Mutations in a minibinder against an LptE family protein

The target was an LptE family protein from a Flavobacteriales bacterium.

Target sequence: MIWRTEQATGHGPRATGHGPQASDRSSLRPAVWGLLLSLVPLSCHVHYGTSGGEVPAGAKTISVALFDARAPLCTPQSAQTFTETLRDLLQAQTPLNLTREEGDLQYEGAIIAFDVQPVSIQANETAALNRLTITVSVRYTNTLEPAKNAEFSASRFADYSSTQDLVSVETQLVGDISKQLAQDIFDKSLGNW

Starting binder sequence: SREERLAMILEMMEEARRFFEDFGRQIAQVPPGSEERQLMERNFRELMARAMQRFADMFEELQ

All structures and binding outcomes here were computed, not measured.

1. For the L47->Y variant, the predicted strength of binding shrank. On the binder's second helix, L47 had rested against target L73 and V116, whereas the tyrosine variant could not be placed reliably. A larger, more polar side chain may have fitted this hydrophobic patch poorly. The starting design remained the incumbent.

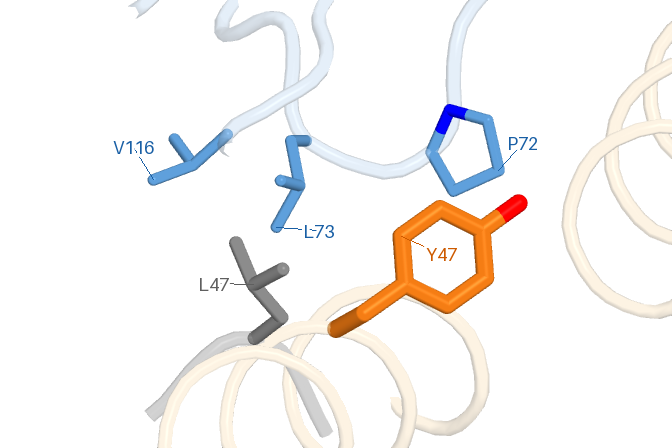
L47->Y near target P72, L73 and V116, with the old side chain gray, the new one orange and target residues blue. Only one of the repeated predictions is pictured each time, with dashes for its possible hydrogen bonds; some don't hold up in repeat predictions, and the text doesn't count them.

2. Applied to the incumbent, Q26->M was binding-neutral in the prediction. On the first helix, glutamine had grazed target Q117, while methionine lay against target P118. The new nonpolar contact brought no clear benefit, and the mutation was not kept.

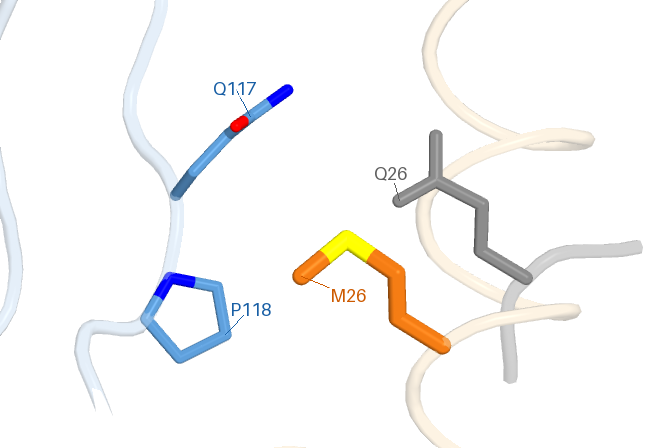
Q26->M beside target Q117 and P118.

3. E35->I with E46->D was worth a look, because it did not move predicted binding. On the second helix, isoleucine lost E35's faint contact with target E125. E46 had skimmed target D165, L166 and V167, and aspartate left a negative charge near D165. Neither original contact was substantial, which may explain the result. Both mutations were dropped.

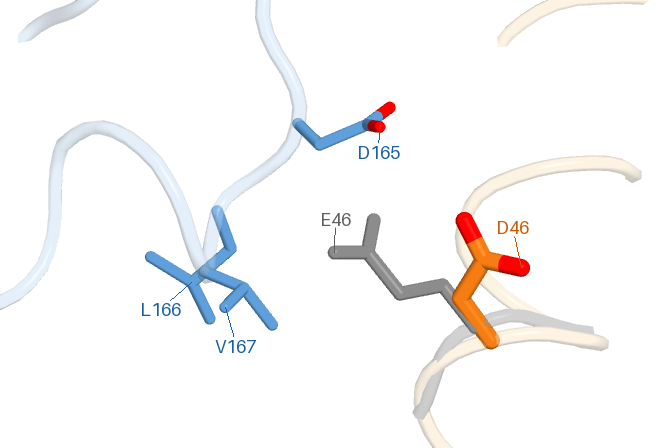
E46->D beside target D165, L166 and V167.

4. As a result of A16->V and R50->P, predicted affinity decreased. Binder A16 had touched target P72. Binder R50 had leaned on target L73, hydrogen-bonded to its backbone and formed a salt bridge with target E170. The variant had no dependable binding geometry. Proline cannot make arginine's polar bonds and tends to break helices, but its effect was not separated from valine's. Neither was kept.

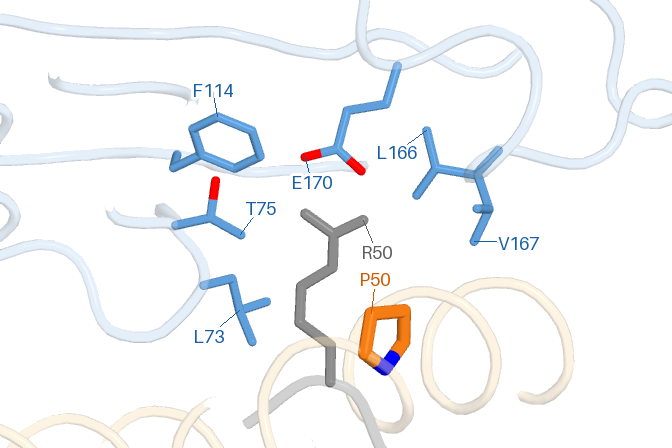
R50->P near target L73, L166 and E170.

5. Computed against the incumbent, F23->L was strongly positive for binding. Phenylalanine on the first helix had made no lasting target contact, whereas leucine met target P118. Binder E46 also gained contact with target L166 and a hydrogen bond to the V167 backbone, while binder R54 lost its bond to the backbone of target A71. The smaller side chain may have let the helices seat better. This variant became the incumbent.

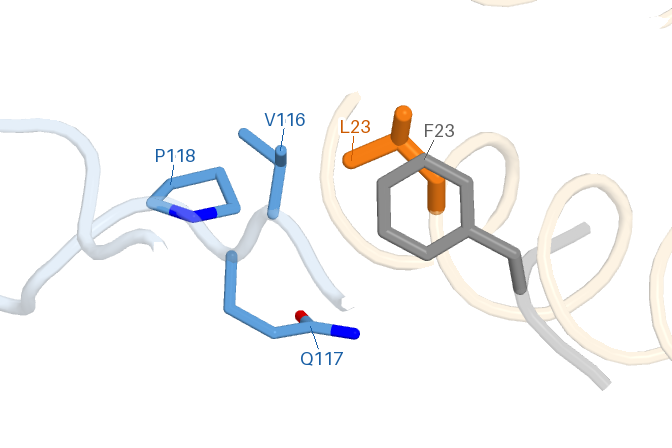
F23->L beside target V116, Q117 and P118.

6. For the variant with D22->T and A51->M, modelled binding strength shrank sharply. Binder D22 had only brushed target Q117, as A51 had target P72 and L73. No reliable complex emerged afterwards. Methionine may have crowded that target loop, though the contacts did not establish a cause. The pair was discarded.

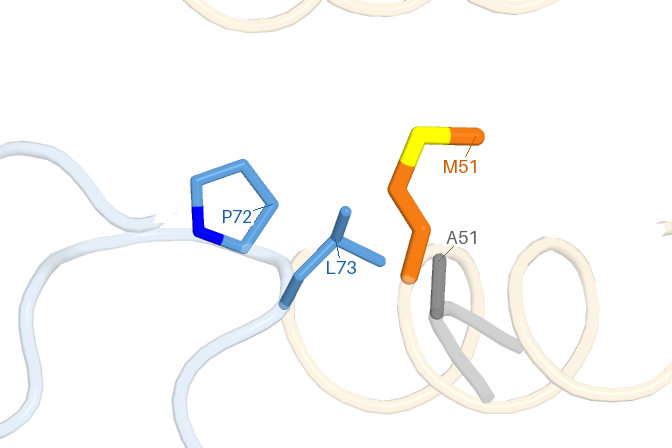
A51->M beside target P72 and L73.

7. Applied to the incumbent, E15->Y with N43->L favored predicted binding. Tyrosine kept the glutamate's contact with target P72 and reached target D115, forming a hydrogen bond. N43 had grazed target V116, N130 and Y160, while leucine settled against V116, P118 and N130, plausibly a better match for these partly nonpolar strands. Binder L39 also gained contact with target S162. Neither mutation could be credited alone, and both joined L23 in the new incumbent.

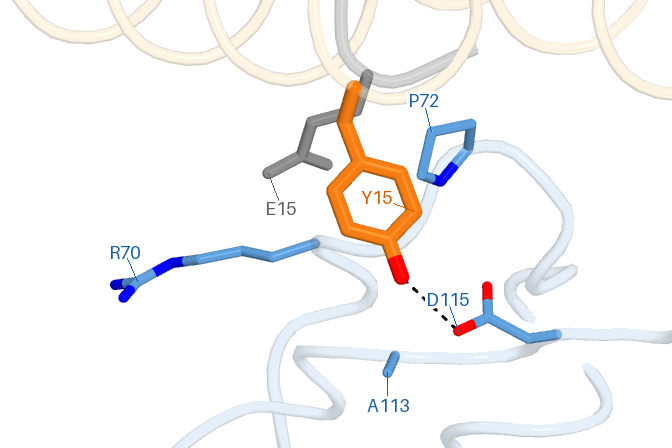
E15->Y near target R70, P72, A113 and D115.

8. Y15->Q with L39->A was of interest because it left computed binding about the same. Glutamine still touched target P72 but lost D115. L39 had lain against target S162 and T163, while alanine scarcely reached S162. Binder R54 regained its bond to the backbone of target A71, and binder R42 lost a salt bridge with target D165. The D115 hydrogen bond thus seemed dispensable, although other changes may have compensated. The incumbent stood.

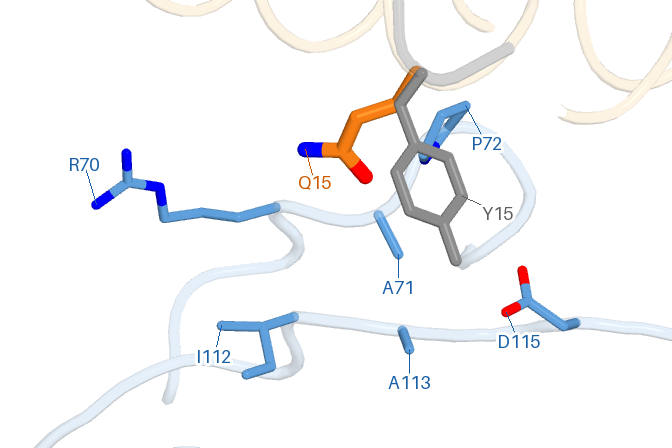
Y15->Q near target P72, A113 and D115.

9. As a result of F20->H and L47->F, expected affinity decreased greatly. Histidine lost F20's marginal contact with target L73. At binder position 47, phenylalanine kept target L73 but lost V116. Binder F19 also parted from target L73, and binder R50 from target L166. Either extra bulk at 47 or polarity at 20 could have shifted the helices. Neither was kept.

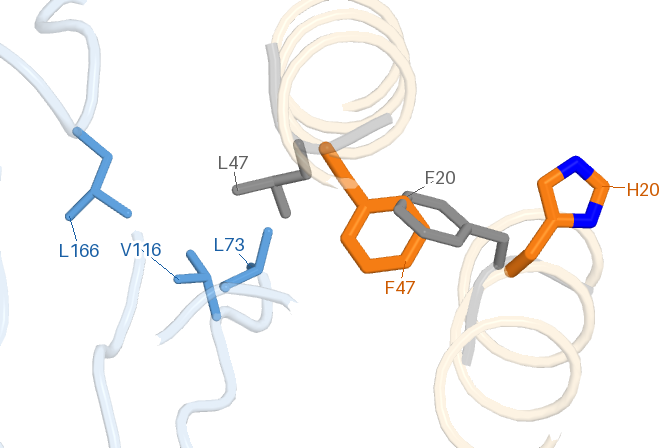
L47->F and F20->H near target L73, V116 and L166.

10. Computed against the incumbent, L39->K was flat for binding. Leucine's contacts with target S162 and T163 gave way to glancing ones with those residues and with target T126 and A127. This part of the interface apparently contributed little and tolerated a charge. The incumbent retained leucine.

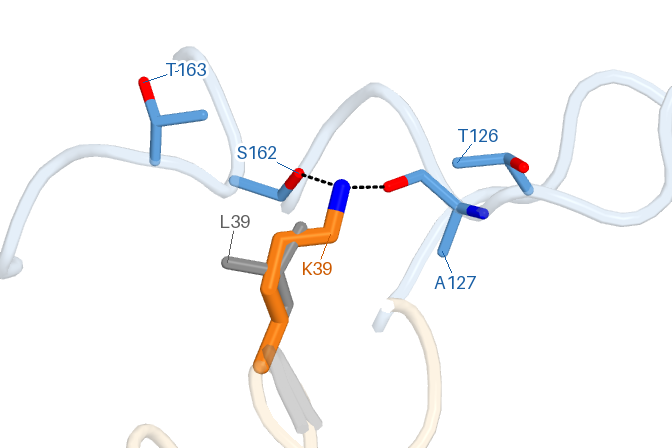
L39->K near target T126, A127, S162 and T163.

11. For the variant with M40->V and R50->Y, predicted binding weakened. Valine preserved methionine's contact with target P118. Tyrosine touched target L73 and T75 and hydrogen-bonded to E170, but lacked arginine's salt bridge, L73 backbone bond and L166 contact. Binder F19 lost target L73, and binder L43 lost target P118. Removing arginine was a plausible cause, though not isolated here. Both mutations were dropped.

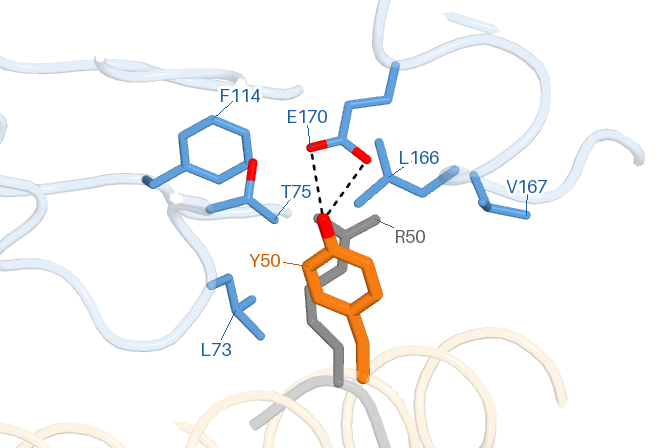
R50->Y near target L73, T75, L166 and E170.

12. Applied to the incumbent, M12->W disfavored modelled binding. On the first helix, methionine had lain along target loop residues R70, A71 and P72. Tryptophan met A69, R70 and P72 and hydrogen-bonded to the R70 backbone. However, binder M8, Y15 and R50 lost their packing against target R70, D115 and L166, respectively, suggesting that the bulky ring disturbed the wider fit. It was not kept.

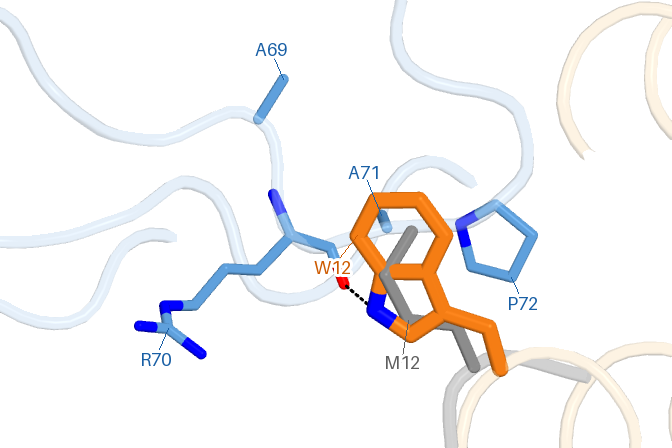
M12->W beside target A69, R70, A71 and P72.

13. R50->W was worth a look, because it severely impaired predicted binding. Tryptophan spread across target L73, T75, L166, V167 and E170, but made neither the E170 salt bridge nor the L73 backbone bond. This single mutation suggested that broad contact could not replace arginine's charge and hydrogen bonding, consistent with the proline and tyrosine variants. R50 stayed.

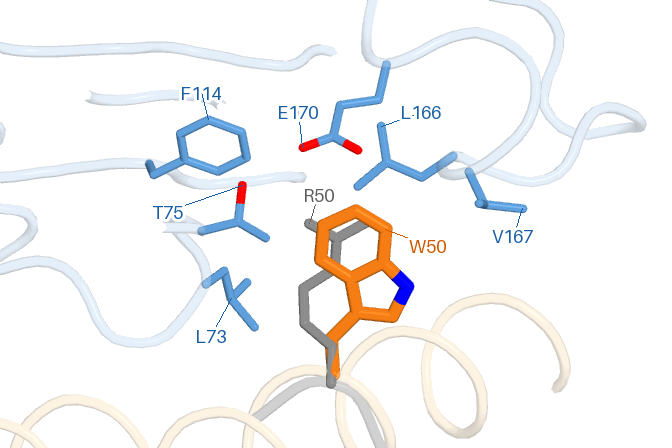
R50->W near target L73, T75, L166, V167 and E170.

14. With L39->F, computed affinity held. Phenylalanine rested against target S162 and T163 just as leucine had. These small polar loop residues probably offered little extra to a larger hydrophobic side chain, and the incumbent was unchanged.

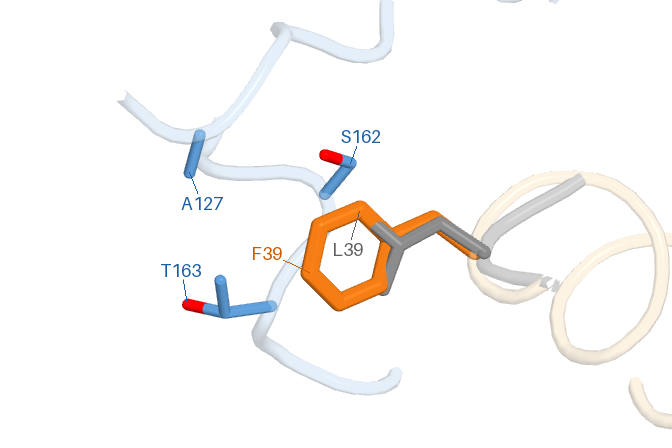
L39->F near target A127, S162 and T163.

15. Computed against the incumbent, F19->T came out flat for binding. On the first helix, phenylalanine had touched target L73 and V116, while threonine made no persistent target contact. The contacts did not explain why this loss was tolerated. The mutation was not carried forward.

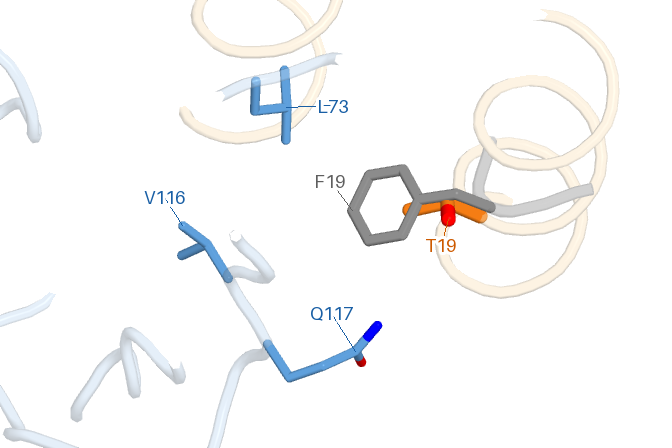
F19->T near target L73, V116 and Q117.

The best design was variant 7, which carried E15->Y, F23->L and N43->L. Its interface was modelled with confidence, and it was predicted to bind far better than the starting design.

Final binder sequence: SREERLAMILEMMEYARRFFEDLGRQIAQVPPGSEERQLMERLFRELMARAMQRFADMFEELQ

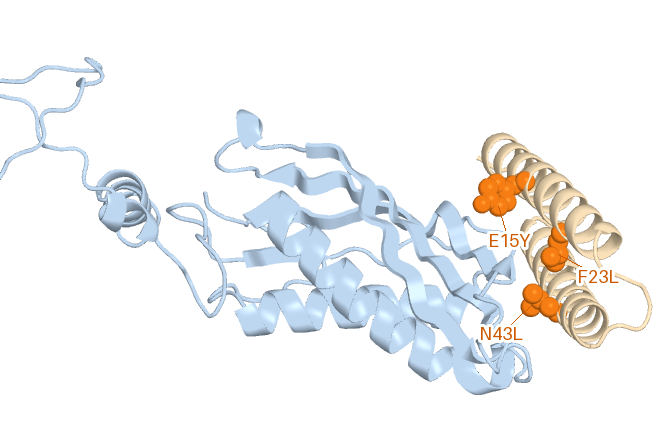
The final complex, with the target pale blue, the binder pale orange and the side chains from E15->Y, F23->L and N43->L as orange spheres.

Overall, the predictions favored medium-sized aliphatic side chains against target L73, V116 and P118. Binder L23 had the clearest support, L47 fared better than either variant with a ring there, and L43 helped when introduced with Y15. They also favored arginine at binder position 50, bridging the target's L73 backbone and E170, and methionine over tryptophan at 12. Along the target loop from A69 to C74, binder M8, A16 and F55 supplied packing and R54 supplied hydrogen bonds to the backbone, although none was tested alone.

Binder positions 19, 26 and 39 tolerated the substitutions tried. The predictions argued against aromatic replacements at 12, 47 and 50, even where these added contacts. Proline at 50, methionine at 51 and histidine at 20 were also suspect, but each was seen only alongside another mutation.